# Side-chain preferences at a minibinder interface with spore coat protein Z

An isoleucine in a loop of spore coat protein Z, from Chengkuizengella, lies where two helices of a 64-residue minibinder meet the target. A methionine follows it in the chain, and a proline and several polar residues lie nearby. All structures and binding effects described here are computed, not measured, and may be mistaken.

Target sequence, possibly one domain of the protein: MGHFDRSICNCCVCPMQCVLKQLMEQQITIDFLRTTFGQITIPFTINRIEDFIVFTDQGNIAICQIVALGSIMDAEIKLKPIRKDFTGECVCCEDPMTNLLNSMKKEKISIPSSTITEATIEEVGEGIVLLRDLMTNTGAEFVIGIASTCQLDIVAPPI

Starting binder: PSEEVEEIASRLNPEDREIYLRAVRELREGRMSFKEAVLALFDVFKKNSELYYYMGKLLKRIAQ

The two are predicted to dock like this:
């Protein structure tokens, strides 16, 4: 447990869980997933989501560690509105990146740490950016992507 | 797309090839949606993960 409190778990984690539930309900495949310390490149579907853990046949994934994911399938994703009340531990991490990306809607970016060389910002919500038409450094292409604004370290121009 | 379908099929073991070609046919004839085809082929895709996005792009073009 350490000295973590539940407000840290709520930064981007609840919004990411909400998005993952929508993907599960629509049977959207997750075709790559990057975590802070690793990645899953074998496609999977979500079997179950409980208490901020995603259960899959590729392993059980801590939602708080998810940086970005992508799918070759399209999905209709509803994002929670960006918070207007900037209080708590999220104000120094989640909120700045969320607001930056929101100011860049419809622009193209890269996310080097997730090996994404180009993606269009389609929509931004609380702790989450919805990406469209992603390309990776290997030339792989995905229709949609979801990234955590808490876990993104570098947002750069397209490569 | 027939040449691209054959190229992919030639890289699959016989069991997966049959599943793939059936899904392509069902998709082409409109009896299966793109999502349904991807899900029907999911185990084939897992065994051939390096081809996944290529196979997915081709299926999407066929569905159109």
């Amino acid at each position: 447990m350490g000295h973590f409190d539940r407000s840290i778990c709520n930064c981007c984690v609840c919004p990411m869980q909400c998005v993952l539930k929508q993907l599960m309900e629509q049977q959207i495949t997750i075709d790559f997933l990057r975590t802070t310390f690793g990645q899953i490149t074998i496609p999977f579907t979500i079997n179950r989501i409980e208490d901020f853990i995603v259960f899959t046949d590729q392993g059980n994934i801590a939602i708080c560690q998810i940086v970005a994911l992508g799918s070759i399938m399209d999905a209709e994703i509803k994002l929670k509105p960006i918070r207007k009340d900037f209080t708590g531990e999220c104000v120094c991490c989640e909120d700045p990146m969320t607001n930056l990306l929101n100011s860049m809607k419809k622009e193209k970016i890269s996310i080097p740490s997730s090996t994404i060389t180009e993606a269009t910002i389609e929509e931004v919500g609380e702790g989450i950016v919805l990406l469209r038409d992603l390309m990776t450094n290997t030339g792989a292409e995905f229709v949609i992507g979801i990234a955590s604004t808490c876990q993104l370290d570098i947002v750069a121009p397209p490569i | 797309p027939s040449e691209e379908v054959e190229e992919i099929a030639s890289r699959l073991n016989p069991e997966d090839r049959e599943i793939y070609l059936r899904a392509v046919r069902e998709l082409r004839e409109g009896r299966m949606s793109f999502k349904e085809a991807v899900l029907a082929l999911f185990d084939v895709f897992k065994k051939n993960s390096e081809l996944y996005y290529y196979m997915g792009k081709l299926l999407k073009r066929i569905a159109q």

The binder's helix 3 lays F34, K35, V38 and L39 across that isoleucine and methionine, target I72 and M73, while its F42 and K46 reach the target loop around P43. Helix 4 brings Y52 to target T29 and D31, Y53 to target A140, and K57 to target E141. Each mutant is made from the running best and compared with it.

## The I72 and M73 loop and its polar rim

The first mutant carries V38->E in helix 3, and the predicted effect is negative. Valine rests against target I72 and M73, whereas the glutamate variant has no reliable placement on the target. The likely cause is the cost of stripping water from a carboxylate beside nonpolar side chains that cannot balance its charge.

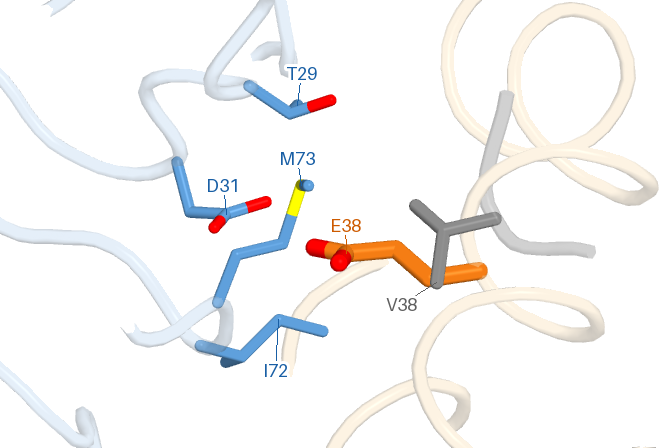
V38->E is shown with the old side chain in gray, the new one in orange, and target T29, D31, I72 and M73 in blue. Throughout, dashed lines are the polar contacts of just the one model drawn; some don't hold up in repeat predictions, and the text doesn't count them.

In helix 4, Y52->I leaves predicted binding about the same. Tyrosine hydrogen-bonds to target T29 and D31 and lies against D31, P43 and I72; isoleucine keeps only the packing with D31 and P43. Meanwhile binder F45 reaches target I72, and binder K46 bonds to the backbone of target P43, which may offset the losses. Tyrosine is retained.

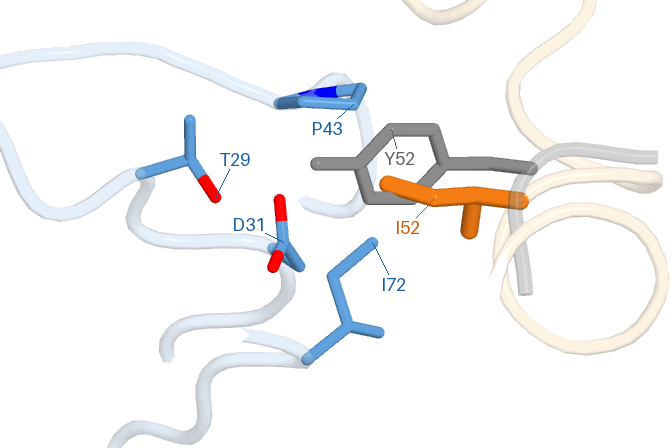
Y52->I is shown among target T29, D31, P43 and I72.

Further along helix 4, K60->R is neutral in the calculation. Lysine only grazes target I72 and V143, while arginine donates a hydrogen bond to the I72 backbone. At the rim of an interface, such a bond may simply replace one with water. The edit is not carried forward.

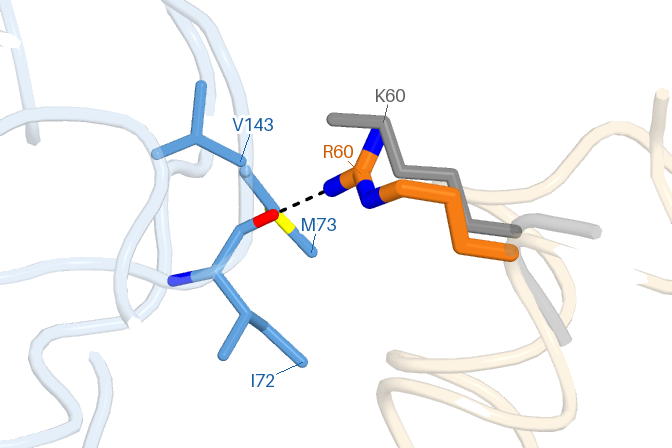
K60->R appears beside target I72, M73 and V143.

With L39->S in helix 3, the modelled interface deteriorates. Leucine spans target Q27 and M73, and with serine the model finds no convincing bound arrangement. A short polar side chain probably cannot cover the methionine as leucine does.

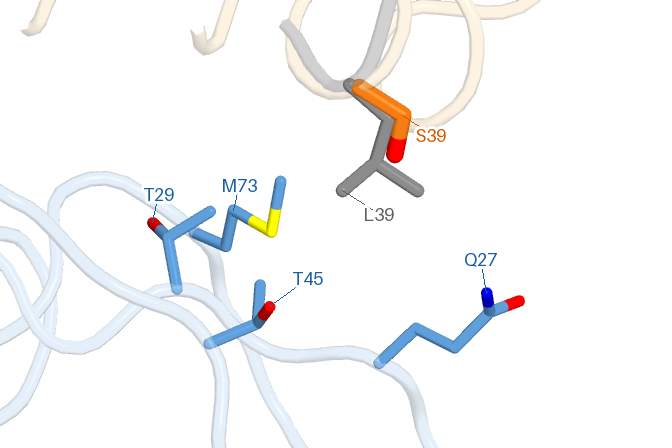
L39->S is laid onto the earlier design's pose, with target Q27, T29, T45 and M73.

The helix 3 mutant K35->V is less likely to bind, by the model. Lysine hydrogen-bonds to the backbone of target Q26 and lies along M73, a dual role suited to a hydrocarbon chain ending in an amine. The valine variant cannot be placed with confidence, plausibly because it lacks both the reach and the donor group.

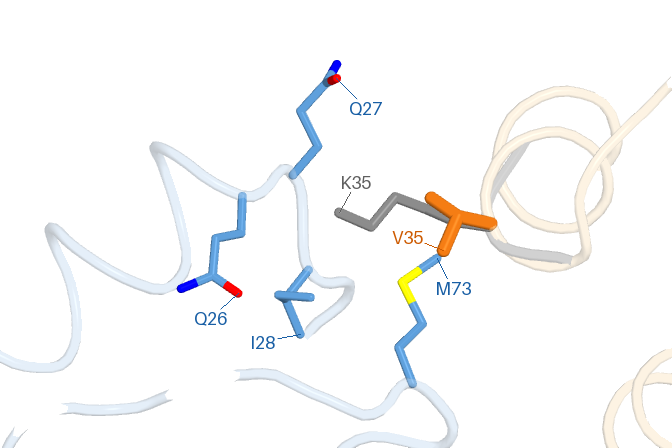
K35->V is superposed on the earlier design's pose, near target Q26, Q27, I28 and M73.

## The P43 loop and the binder's aromatic side chains

F42->L, in helix 3, gives a predicted gain. Phenylalanine spreads over target T29, P43, F44 and T45, while leucine contacts P43 alone. The shrinking footprint does not itself explain the gain, though a smaller, more adaptable hydrophobic side chain may settle against this loop with less strain. This mutant becomes the running best.

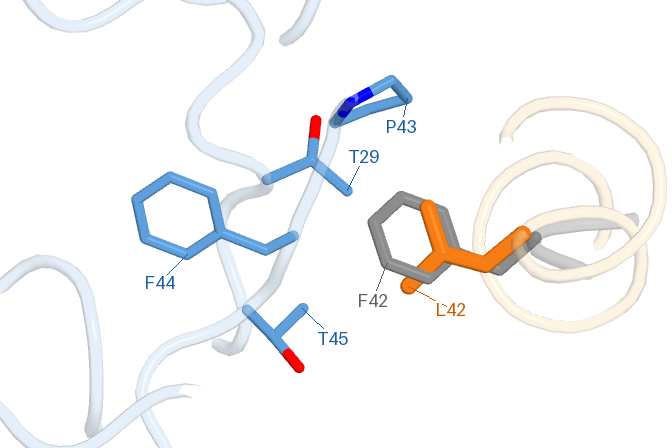
F42->L faces target T29, P43, F44 and T45.

On that background, Y52->S in helix 4 produces a large predicted loss. Tyrosine here bonds to target D31 and rests against D31, P43 and I72, and serine leaves the complex without a dependable structure. Since isoleucine is tolerated in the starting design, nonpolar bulk seems to matter more at this position than a hydroxyl group.

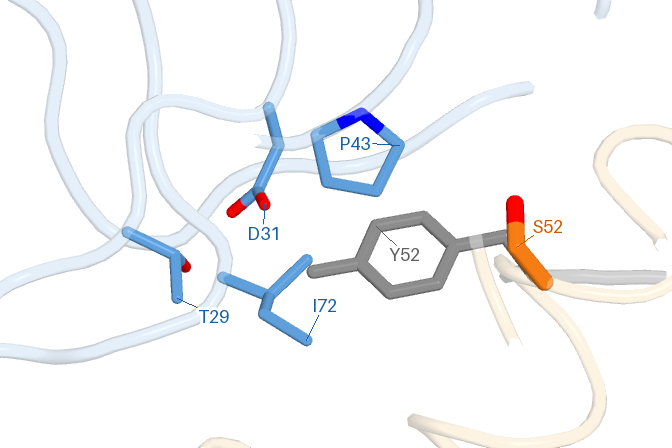
Y52->S is overlaid on the earlier design's pose, with target T29, D31, P43 and I72.

F34->A, near the start of helix 3, is strongly disfavored by the calculation. The phenyl ring lies against target I72, and once it is cut back to a methyl group the binder's placement becomes uncertain. The ring probably shields the isoleucine from water, and it may also support the binder's own fold.

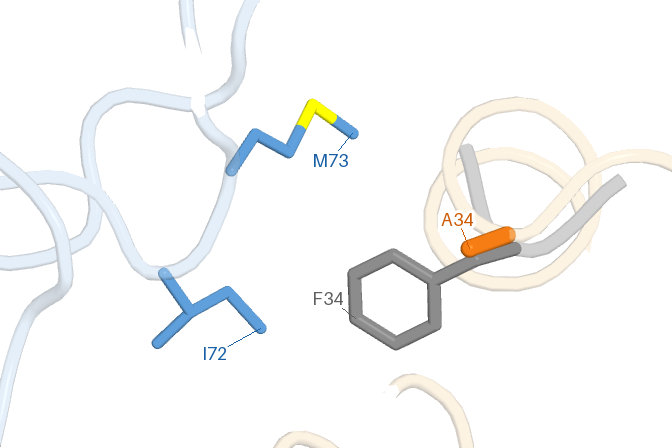
F34->A is shown next to target I72 and M73.

L42->Y makes the binder much less likely to bind, by the model. Leucine sits against target P43, but no trustworthy arrangement emerges for tyrosine. Taken with the preference for leucine over phenylalanine, this suggests that a ring fits this part of helix 3 less well, and that an added hydroxyl brings further crowding or a cost of burial.

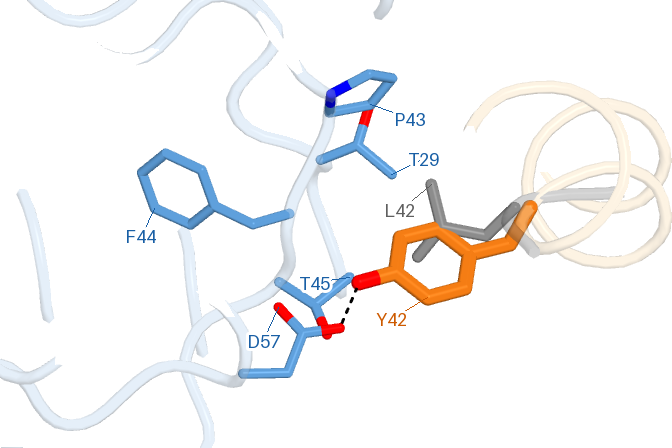
L42->Y is drawn with target T29, P43, F44, T45 and D57.

## The margins of the site and positions beyond it

For G56->M in helix 4, the predicted effect is negative. Glycine makes only glancing contact with target I72, and the methionine variant has no well-defined position on the target. The space beside a glycine need not be a cavity to fill: the absence of a side chain may be what lets the helix approach closely.

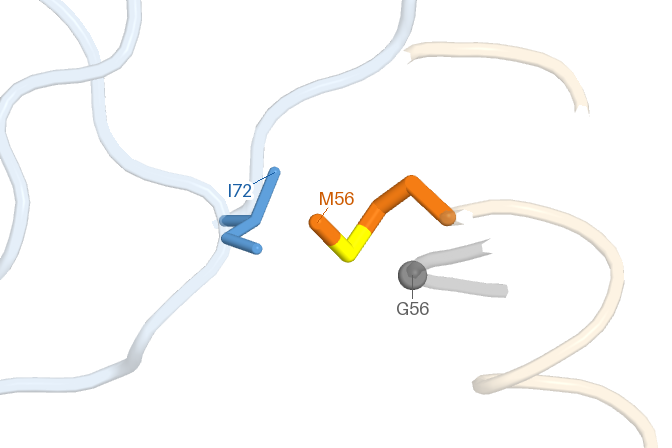
G56->M is shown alongside target I72.

Y20->F, in helix 2, makes no appreciable difference to predicted binding. Neither ring keeps a lasting contact with the target, so removing the hydroxyl takes nothing directly from the interface. Binder Y53 picks up contact with target E141, without evident benefit, and the running best stands.

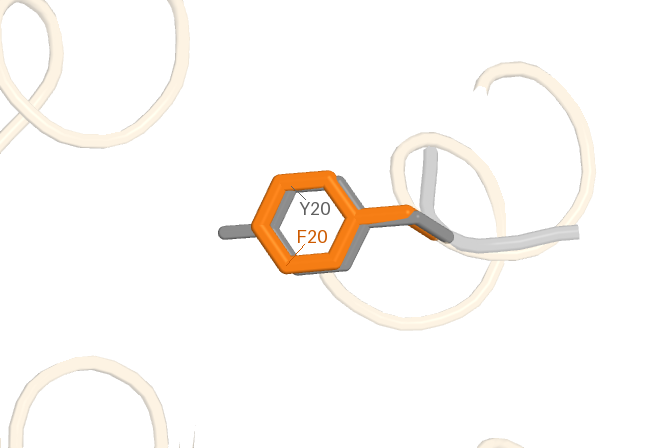
Y20->F is shown with no target residue near enough to draw.

When helix 3 carries K35->L, the modelled interface deteriorates sharply. In the running best, lysine bonds to the backbone of target Q26 and lies against Q27 and M73; leucine yields no credible complex. Neither valine nor leucine can stand in for lysine, which points to its terminal amine and long reach as the useful features.

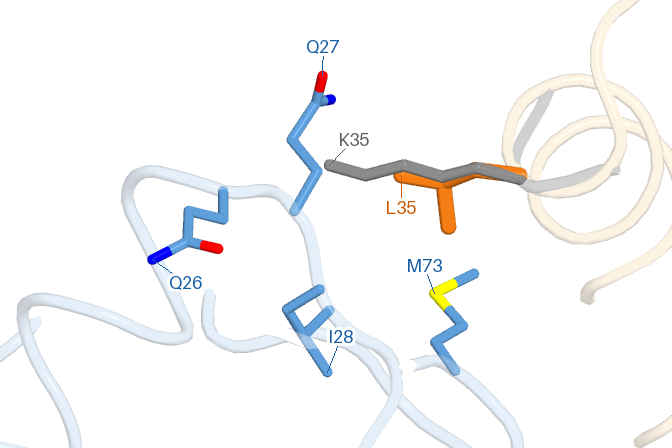
K35->L is laid onto the earlier design's pose, beside target Q26, Q27, I28 and M73.

At the binder's amino terminus, P1->S leaves the prediction essentially unchanged. This loop position has no persistent contact with the target as either proline or serine, which is consistent with the neutral result. Proline stays.

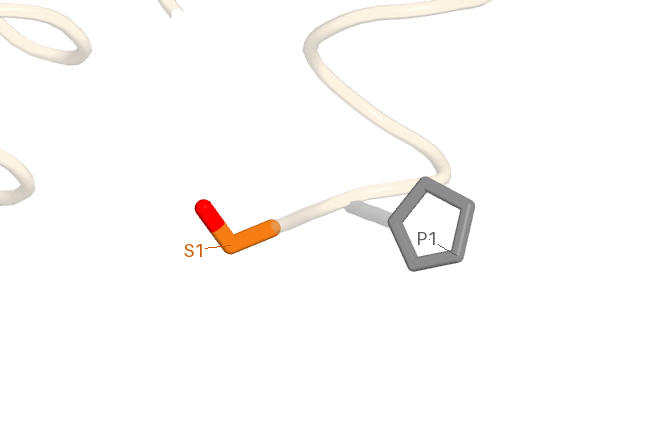
P1->S is shown with the old binder laid onto the new pose and no target residue within drawing range.

K60->R, now made in the presence of binder L42, brings neither a predicted gain nor a loss. Lysine skims target V143, and arginine brushes I72 and V143 without the backbone hydrogen bond it forms in the earlier mutant. The two cations appear interchangeable at this end of helix 4, and lysine is kept.

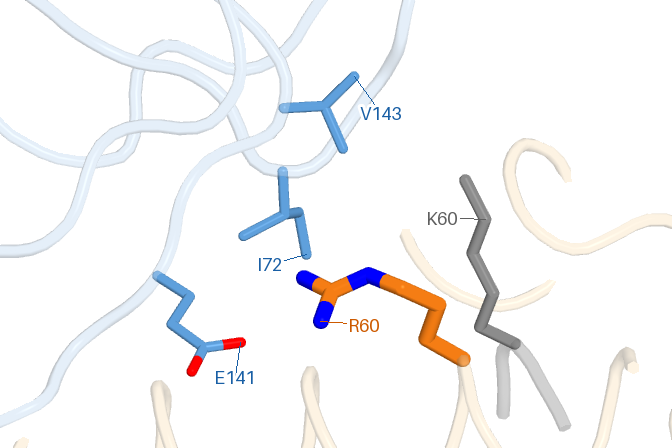
K60->R is drawn near target I72, E141 and V143.

## Around target D31, P43 and the strand from A140 to V143

V38->W, in helix 3, results in a predicted loss. Tryptophan preserves valine's contacts with target I72 and M73 and extends to T29 and D31, packing and hydrogen-bonding there. Binder L42 also gains target T29, and binder F45 gains target P43. However, binder L39 loses target Q27, and binder Y52 trades its hydrogen bond and packing with target D31 for a bond to that residue's backbone. The bulky indole seems to win its contacts by displacing well-placed neighbors.

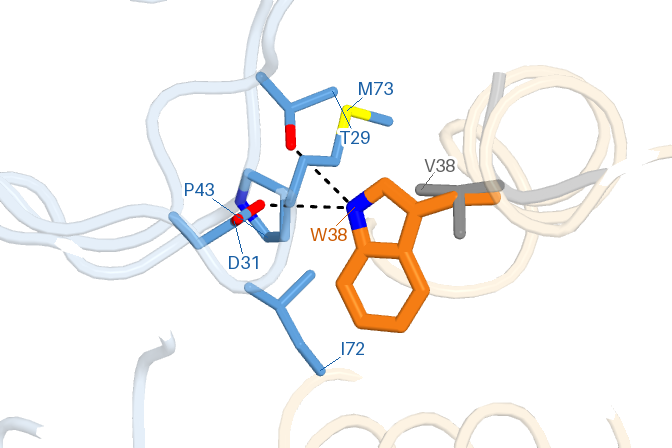
V38->W sits among target T29, D31, P43, I72 and M73.

The helix 4 mutant Y53->G is about as likely to bind as the running best, by the model. Tyrosine leans on target A140, whereas glycine holds no regular contact. That a whole ring can go without clear cost suggests it contributes little on balance. The edit is not adopted.

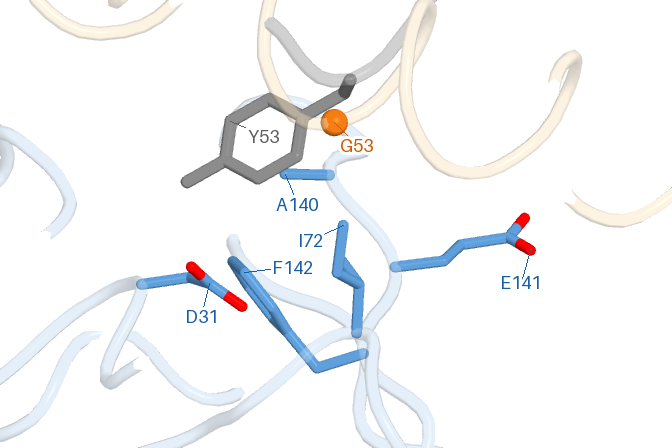
Y53->G is shown with target D31, I72, A140, E141 and F142.

One turn further along helix 4, K57->R has a negligible predicted effect. Lysine, which forms a salt bridge with target E141 in the starting design, only grazes it in the running best, and arginine keeps no consistent contact with the target. Binder Y53 acquires a hydrogen bond to the backbone of target D31, with no net benefit. Position 57 seems to contribute little on this background, and it remains lysine.

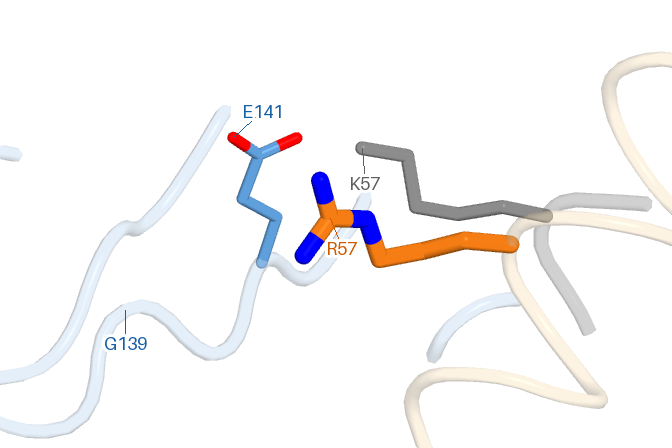
K57->R appears near target G139 and E141.

Back at position 53, Y53->L produces a large predicted gain. Leucine lies against target F142 in place of A140. Binder Y52 regains its hydrogen bond to target T29 and binder K60 bonds to the backbone of target I72, while binder K46 gives up its contact with target I42 and its salt bridge with target D57. Since tyrosine does no better than glycine, the benefit plausibly comes from leucine's hydrophobic fit against the phenyl ring and an accompanying adjustment of helix 4. This mutant becomes the running best.

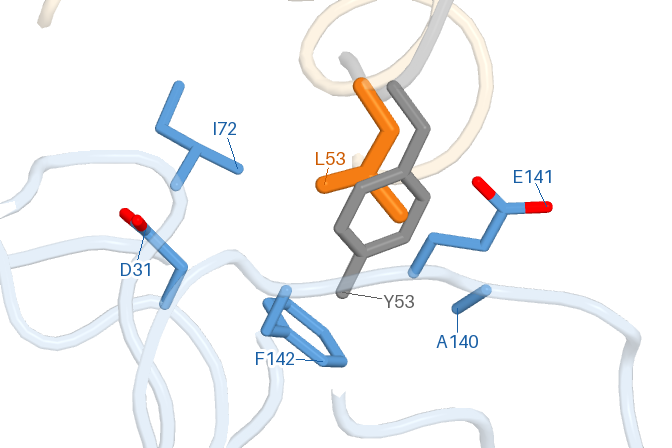
Y53->L is shown with target D31, I72, A140, E141 and F142.

For L42->I in helix 3, the predicted effect is strongly negative. Leucine now rests against target P43 and F44, isoleucine meets the same residues, and binder K46 even recovers its contact with target I42, so the contacts do not account for the loss. One possibility is that isoleucine, which branches closer to the backbone, is more constrained in a helix and cannot match leucine's fit. Leucine is retained.

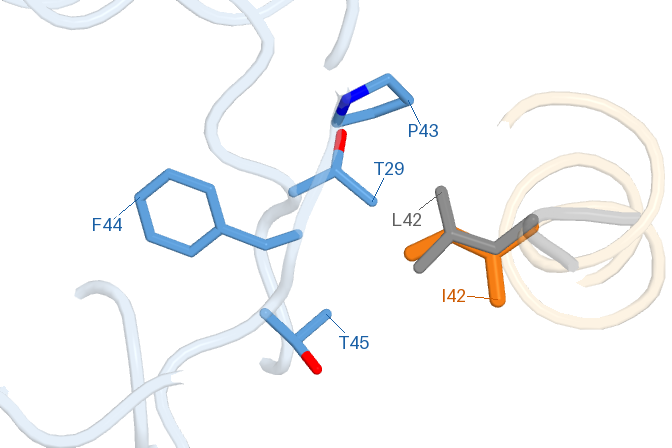
L42->I is drawn beside target T29, P43, F44 and T45.

## The interface as a whole

The best design overall carries F42->L and Y53->L. The calculation favors it over the start by a wide margin, and its interface is predicted with confidence.

Final binder: PSEEVEEIASRLNPEDREIYLRAVRELREGRMSFKEAVLALLDVFKKNSELYLYMGKLLKRIAQ

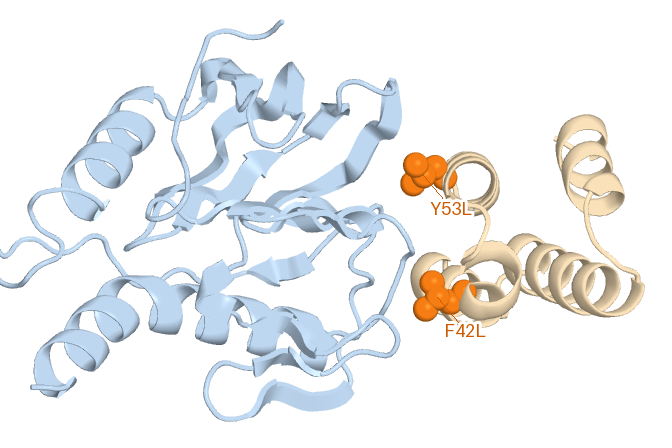
The whole final complex is shown with the target in pale blue, the binder in pale orange, and the side chains introduced by F42->L and Y53->L as orange spheres.

The predictions favor a binder that covers target I72 and M73 with closely fitting nonpolar side chains. Helix 3 supplies these as a phenyl ring at position 34, a compact valine at 38 and a leucine at 39. Truncating the ring, placing a negative charge or a bulky indole at 38, and making 39 small and polar are all disfavored. Beside this patch, binder position 35 does best with lysine, whose chain lies along target M73 while it bonds to the backbone of target Q26; neither hydrophobic replacement matches it.

Against target P43 and F44, the model prefers leucine at binder position 42 to phenylalanine, and far prefers it to tyrosine or isoleucine, so shape appears to count as well as hydrophobicity. In helix 4, position 52 seems to need a substantial side chain over target D31 and P43: tyrosine adds hydrogen bonds to T29 and D31, isoleucine is comparable in the starting design, and serine is strongly disfavored. Leucine at binder position 53, against target F142, is much preferred to tyrosine, and glycine at 56 is preferred to methionine.

The edits at binder positions 1 and 20, and exchanges of lysine for arginine at 57 and 60, leave predicted binding much as it is. Across the site, the predictions favor well-fitted hydrophobic side chains bordered by hydrogen-bond donors, and weigh against both hollowing out that nonpolar surface and enlarging side chains merely to add contacts.